User: Which surface does this minibinder cover on translation initiation factor 2 from an unclassified Sporosarcina?
Target, possibly a single domain: MNNEDNKQEEKKMESAEIYAAKLSFIGSALSTLGDGLQTLAAAIALQELIHAENDSQTSDQASQLEQMQIQLDYLTKKIKNMERTNYGQF
Starting binder: SPIRERVERHLERAIATYEEVEESGEDPELAEALKNYVEALEEYLENDLDEESEQAVIEAMQEVLAAIAA

The predicted pose of the binder on its target:
Amino acid sequence: MNNEDNKQEEKKMESAEIYAAKLSFIGSALSTLGDGLQTLAAAIALQELIHAENDSQTSDQASQLEQMQIQLDYLTKKIKNMERTNYGQF
Amino acid sequence: SPIRERVERHLERAIATYEEVEESGEDPELAEALKNYVEALEEYLENDLDEESEQAVIEAMQEVLAAIAA
């Protein structure tokens, strides 16, 4: 009689634990990428000052970093919204 | 060099993130992308922050983002 209820409750608890763990390490990965973007931006800026390079390749790299920052911001918003939904309301 | 030191600290952080995801067992695709990113950062430091290795770091970064978005 209660086998389906027990399995559904166990699946709910298992899914919640997996979901929480996934949100945690995805948040860590996004934070690490944010740090990486800042690190590379500093490295590229220094290369422009020291090497006086023509800007074609460094301009392309700066554009790549900008696009990644946009995607990072989007994913960060998405994960924050998932955390709010998972833990209830405001 | 202050930039080299910053890259070294970032590498330590990237390794910790890779280990967290790998130990979870929950996202092998993200773990693989993070492993490749760590390797790209190690090569970047080994090559004295040269521009070619820098591009490889950027490309590995894009793959990590793709794995997160999947």

Reply: It covers a largely hydrophobic helical face from Ile18 to Leu46, plus target residues between Gln57 and Leu75. All structures and outcomes here are computed, not measured. Mutated residues belong to the binder, and their contact partners to the target.

User: What does p.Thr17Val do in the opening round? Thr17 touches Ser28 and Ala29 and hydrogen-bonds to Thr32.

Reply: It is expected to reduce affinity. Valine keeps only Ser28. It is similar in size but lacks the hydroxyl, so the lost hydrogen bond probably matters.

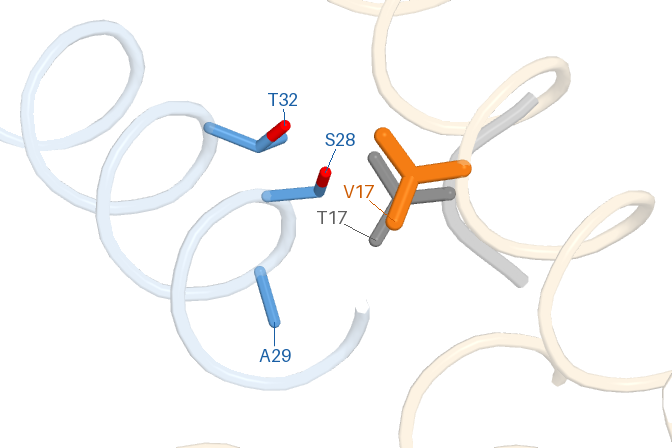
Position 17 in p.Thr17Val, near Ser28, Ala29 and Thr32, with the old side chain gray, the new one orange and target residues blue. The close-ups each come from a single predicted structure, whose polar contacts are dashed; the discussion ignores those that don't recur across predictions.

User: And p.Arg13Ile/p.Leu30Tyr? Arg13 forms a salt bridge with Asp35 and a hydrogen bond with Ser31; Leu30 meets Phe25.

Reply: Predicted affinity falls sharply, and no reliable binding arrangement emerges. Losing the charge pair is a plausible cause, but so is the bulkier tyrosine.

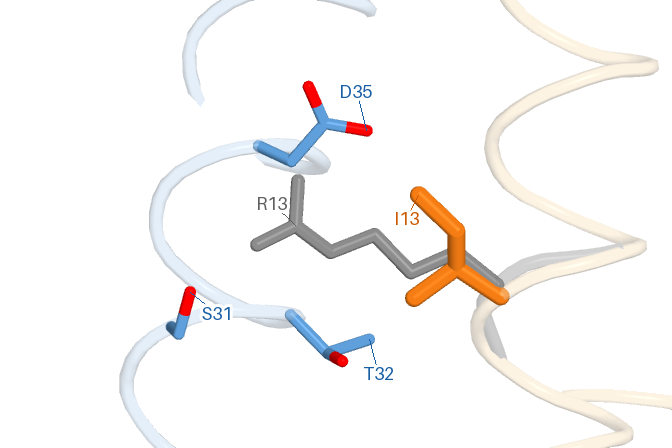
Ser31, Thr32 and Asp35 around p.Arg13Ile, overlaid on the earlier design's pose.

User: What about p.Leu65Ala? Leu65 rests against Leu33, Met68 and Leu72.

Reply: Computed binding goes down. Alanine only grazes Leu33, Gln71 and Leu75, probably leaving this hydrophobic patch underfilled.

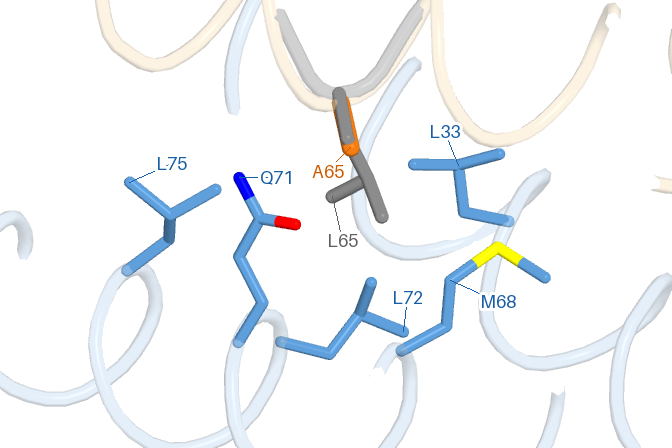
The p.Leu65Ala site with Leu33, Met68 and Leu72.

User: Next is p.Glu54Gln. Glu54 only brushes Leu40, Ala43, Ile44, Gln47 and Gln61.

Reply: Predicted binding is improved, making this the baseline. Gln54 hydrogen-bonds to Gln47 and Gln61. An amide can donate as well as accept hydrogen bonds, which may suit these glutamines better than a carboxylate.

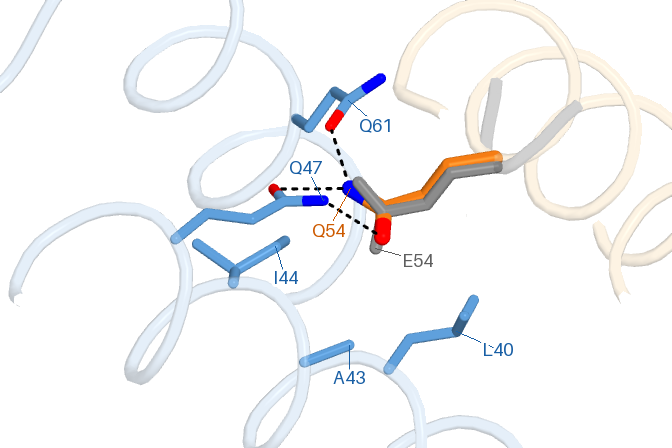
Gln47 and Gln61 beside p.Glu54Gln.

User: How does p.Arg6Asp/p.Ala14His/p.Ser24Ile fare? Arg6 pairs with Asp35 and hydrogen-bonds to Gln38 and Thr39, Ala14 skims Thr32, and Ser24 touches Phe25.

Reply: The combination is expected to hurt. His14 bonds to Thr32 and Ile24 retains Phe25, but Asp6 hardly reaches Thr39. Another acid near the target's Asp35 may outweigh the gain.

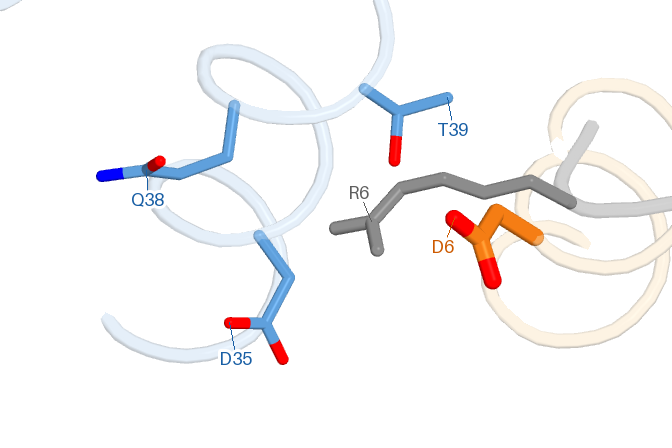
Asp35, Gln38 and Thr39 near p.Arg6Asp.

User: And p.Arg6Ser/p.His10Thr/p.Gln54Glu? Arg6 and Gln54 make the bonds just described; His10 lies over Thr32 and Gly36 and bonds to Asp35.

Reply: Predicted binding is reduced. Ser6 keeps only Thr39, Thr10 makes faint contacts, and Glu54 meets Leu40 but loses the Gln61 bond. Each change sheds polar contacts, so all may contribute.

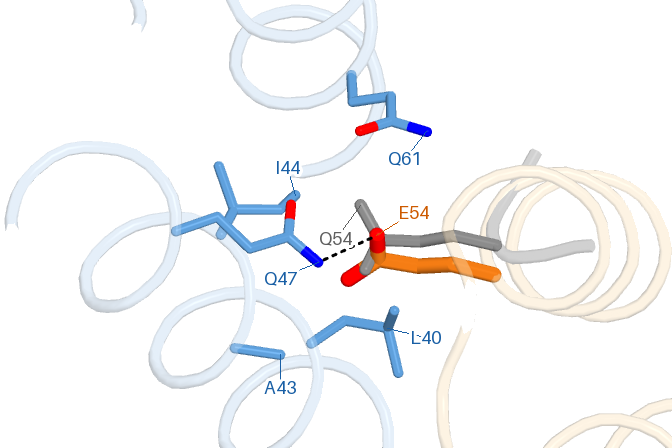
The p.Gln54Glu site with Leu40, Gln47 and Gln61.

User: What happens with p.Tyr44Ile? Tyr44 leans on Leu40.

Reply: Computed binding goes down steeply. Isoleucine scarcely reaches Leu40; the binder's Val57 also loses that contact, and its Gln54 loses the Gln61 bond. The ring may support the surrounding packing.

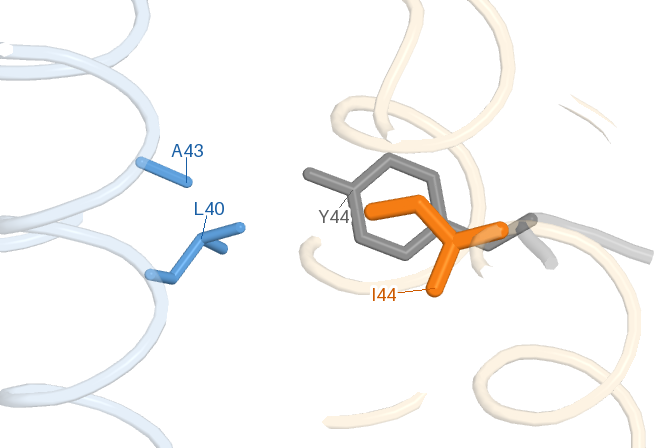
Leu40 and Ala43 beside p.Tyr44Ile.

User: How about p.Val21Tyr/p.Glu26Tyr? Both original residues touch Phe25.

Reply: Predicted binding is essentially unchanged, so the baseline stands. Both tyrosines contact Phe25; Tyr21 also bonds to its backbone and reaches Ala29, while Tyr26 reaches Lys22. This edge seems to tolerate rings without rewarding them.

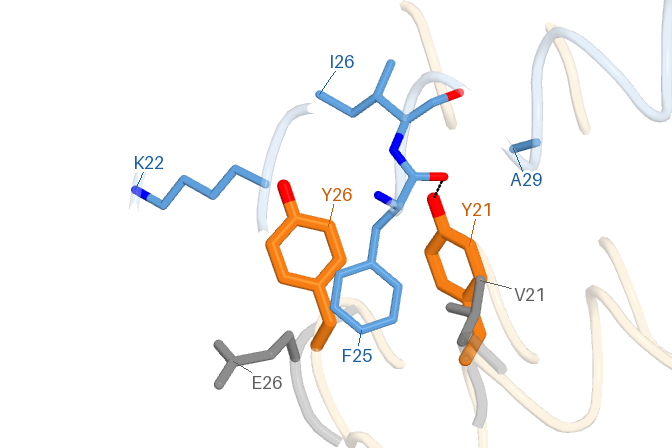
Lys22, Phe25 and Ala29 around p.Val21Tyr/p.Glu26Tyr.

User: Now p.Tyr37Leu/p.Glu52Asp? Tyr37 grazes Leu33 and Gly36, while Glu52 has no lasting partner.

Reply: This pair is expected to enhance affinity and joins the baseline. Asp52 hydrogen-bonds to Gln57, and Leu37 makes no stable target contact. The shorter acid may be better placed, though removing the tyrosine could also help.

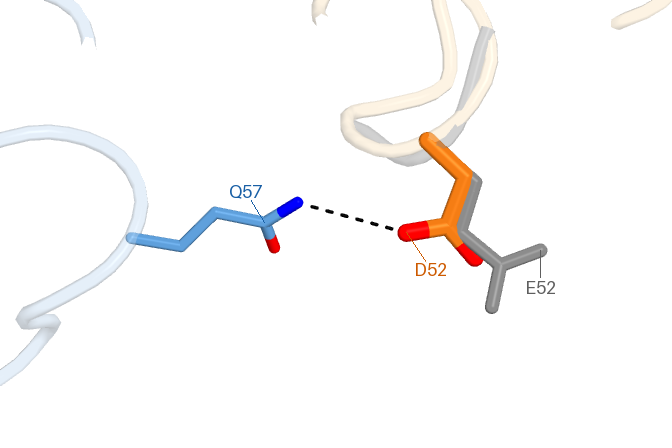
Gln57 beside p.Glu52Asp.

User: What of p.Ile3Val/p.Arg13Glu/p.Leu65Tyr? Ile3 touches Ala42 and Ala43, Arg13 pairs with Asp35, and Leu65 contacts Leu33, Met68 and Gln71.

Reply: Predicted affinity falls heavily, leaving no trustworthy model of the complex. Glu13 could repel Asp35 and Tyr65 could crowd its patch, but the effects cannot be separated.

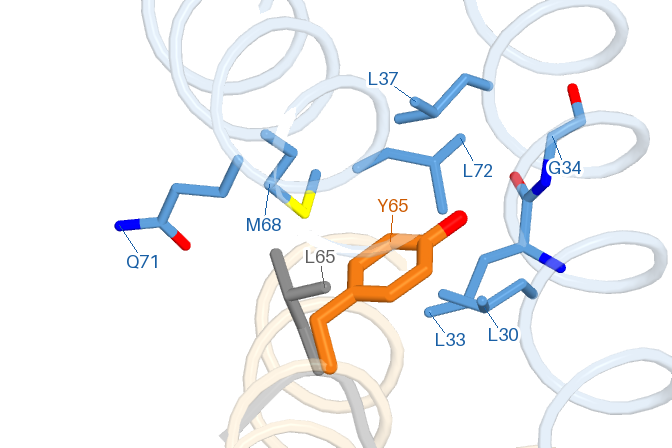
Leu33, Met68 and Gln71 around p.Leu65Tyr, overlaid on the earlier design's pose.

User: And p.Pro2Ala/p.Glu26Leu? Pro2 has no regular target contact; Glu26 touches Phe25.

Reply: Computed binding goes down. Ala2 still has no partner, while Leu26 reaches Ile18, Lys22 and Phe25. These contacts do not explain the decline.

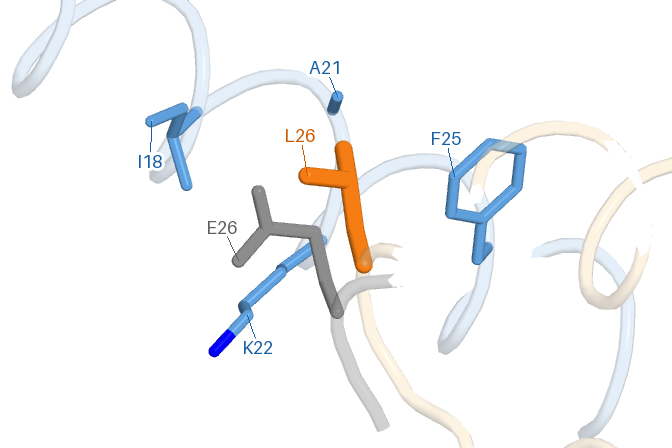
The p.Glu26Leu site with Ile18, Lys22 and Phe25.

User: What does p.Glu20Gln do? Glu20 lies against Phe25 and hydrogen-bonds to Ser28.

Reply: Predicted affinity holds about steady, and the mutation is not kept. Glutamine preserves both contacts and adds a bond to the target's Ser24, suggesting the charge is dispensable.

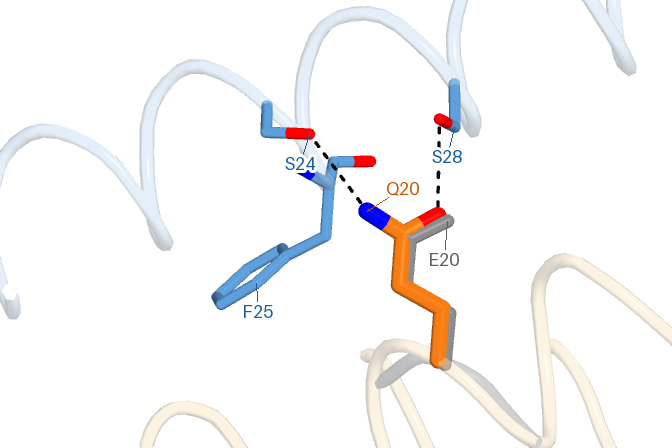
Target Ser24, Phe25 and Ser28 near p.Glu20Gln.

User: Next, p.Leu49Lys/p.Glu51Asp? Leu49 skims Gln47. Glu51 touches Thr58, sits near the like-charged Asp55 and makes a backbone hydrogen bond to Gln61.

Reply: Predicted binding is greatly reduced. Lys49 still only skims Gln47. Asp51 stays near Asp55 and touches Gln57 but loses Thr58 and Gln61, and the binder's Asp52 loses its Gln57 bond. The start of binder helix 3 may be disturbed by either change.

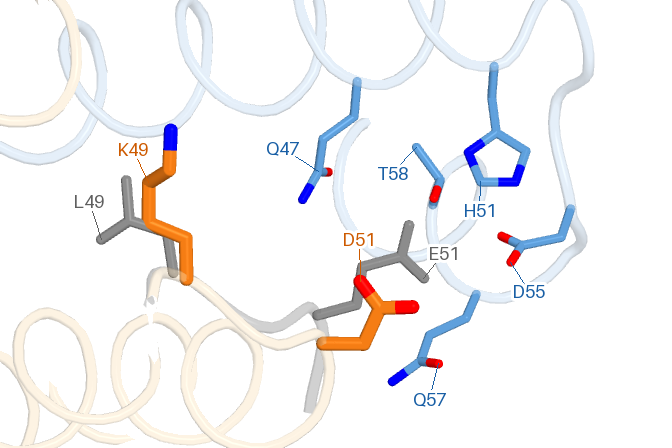
Gln47, Asp55, Gln57 and Thr58 around p.Leu49Lys/p.Glu51Asp.

User: How does p.Glu26Leu/p.Asp27Asn/p.Gln54Arg fare? Glu26 and Asp27 touch Phe25; Gln54 bonds to Gln47 and Gln61.

Reply: Predicted affinity rises, and all three enter the baseline. Leu26 contacts Lys22 and Phe25, while Asn27 loses steady contact. Arg54 keeps both hydrogen bonds and lays its long chain against Leu40 and Ile44. It is a plausible contributor, since Leu26 also appears in an unfavorable pair, but is not tested alone.

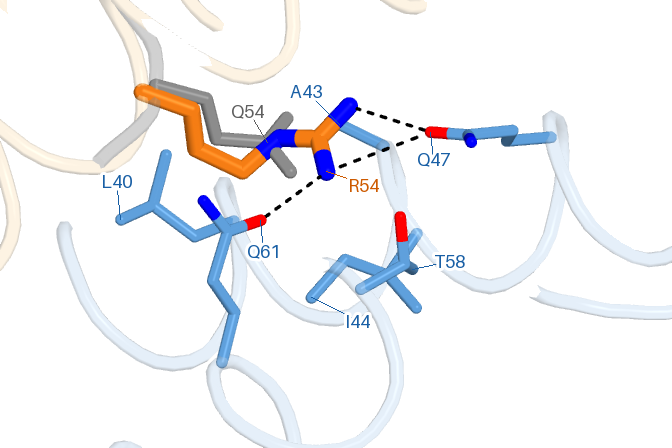
Leu40, Ile44, Gln47 and Gln61 around p.Gln54Arg.

User: And p.His10Asn/p.Glu51Lys/p.Gln55Ala? His10 contacts Thr32, Asp35 and Gly36. Glu51, near Asp55, now bonds to Gln47, Thr58 and Gln61; Gln55 bonds to Gln61 and Gln64.

Reply: Computed binding hardly moves, so the baseline stays. Asn10 bonds to Asp35 and the Thr32 backbone, and Lys51 forms a salt bridge with Asp55. Those may offset the bonds lost at binder positions 51 and 55.

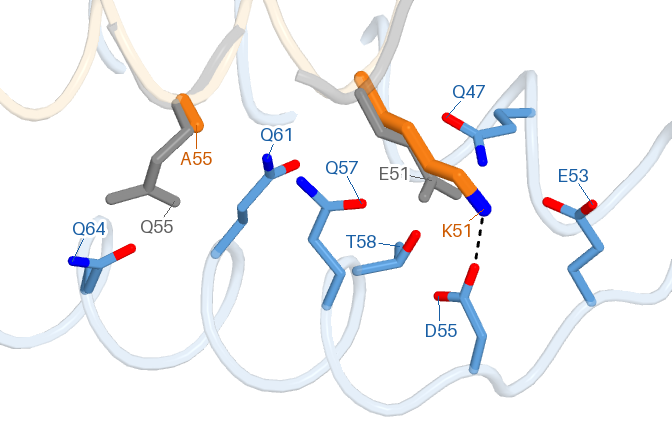
Asp55, Gln57, Gln61 and Gln64 near p.Glu51Lys/p.Gln55Ala.

User: What about p.Val7Ile? Val7 rests on Thr39.

Reply: Predicted binding is about the same, and valine stays. Isoleucine touches the same threonine, its extra carbon apparently finding no new partner.

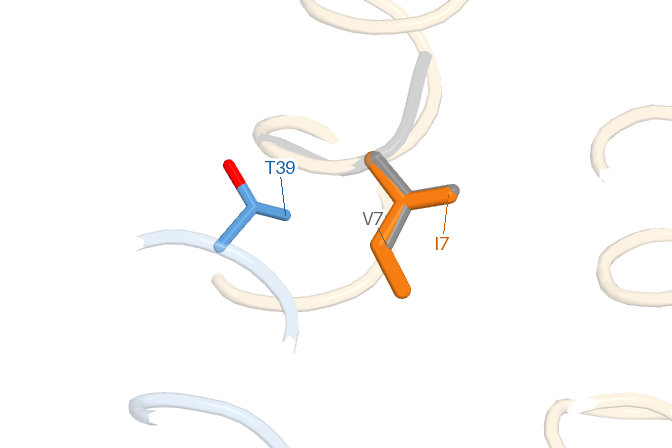
Thr39 beside p.Val7Ile.

User: Which design comes out best?

Reply: The one carrying p.Glu26Leu/p.Asp27Asn/p.Tyr37Leu/p.Glu52Asp/p.Glu54Arg. Its predicted binding far exceeds the starting design's, with a confidently modelled interface.
Final binder: SPIRERVERHLERAIATYEEVEESGLNPELAEALKNLVEALEEYLENDLDEDSRQAVIEAMQEVLAAIAA

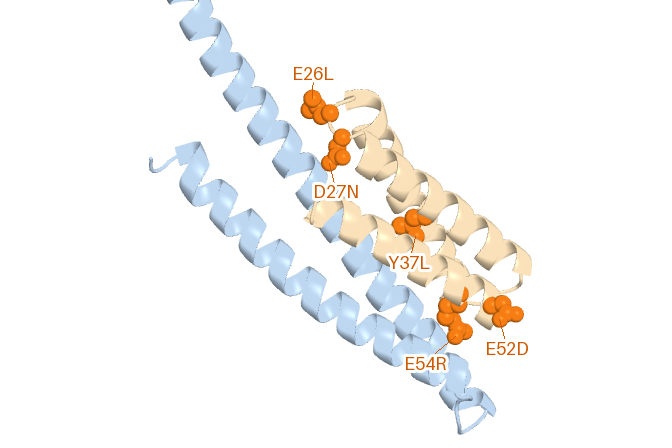
The final complex, with the target pale blue, the binder pale orange and side chains differing from the start as orange spheres.

User: So what does this target want from a binder?

Reply: The predictions favor hydrophobic coverage flanked by polar bonds. Binder Leu65 covers target Leu33 and Met68, alongside the untested binder Met61, and binder Tyr44 supplies a ring against target Leu40. Binder position 17 prefers a hydroxyl for target Thr32, and position 54 a hydrogen-bond donor, glutamine or arginine, for target Gln47 and Gln61.

Combined mutations suggest, less firmly, keeping binder Arg6, Arg13 and a hydrogen-bonding residue at position 10 near target Asp35, and binder Asp52 facing target Gln57. The predictions discourage acids near target Asp35 and smaller side chains at binder positions 44 and 65, while extra bulk around target Phe25 or Thr39 brings no clear gain.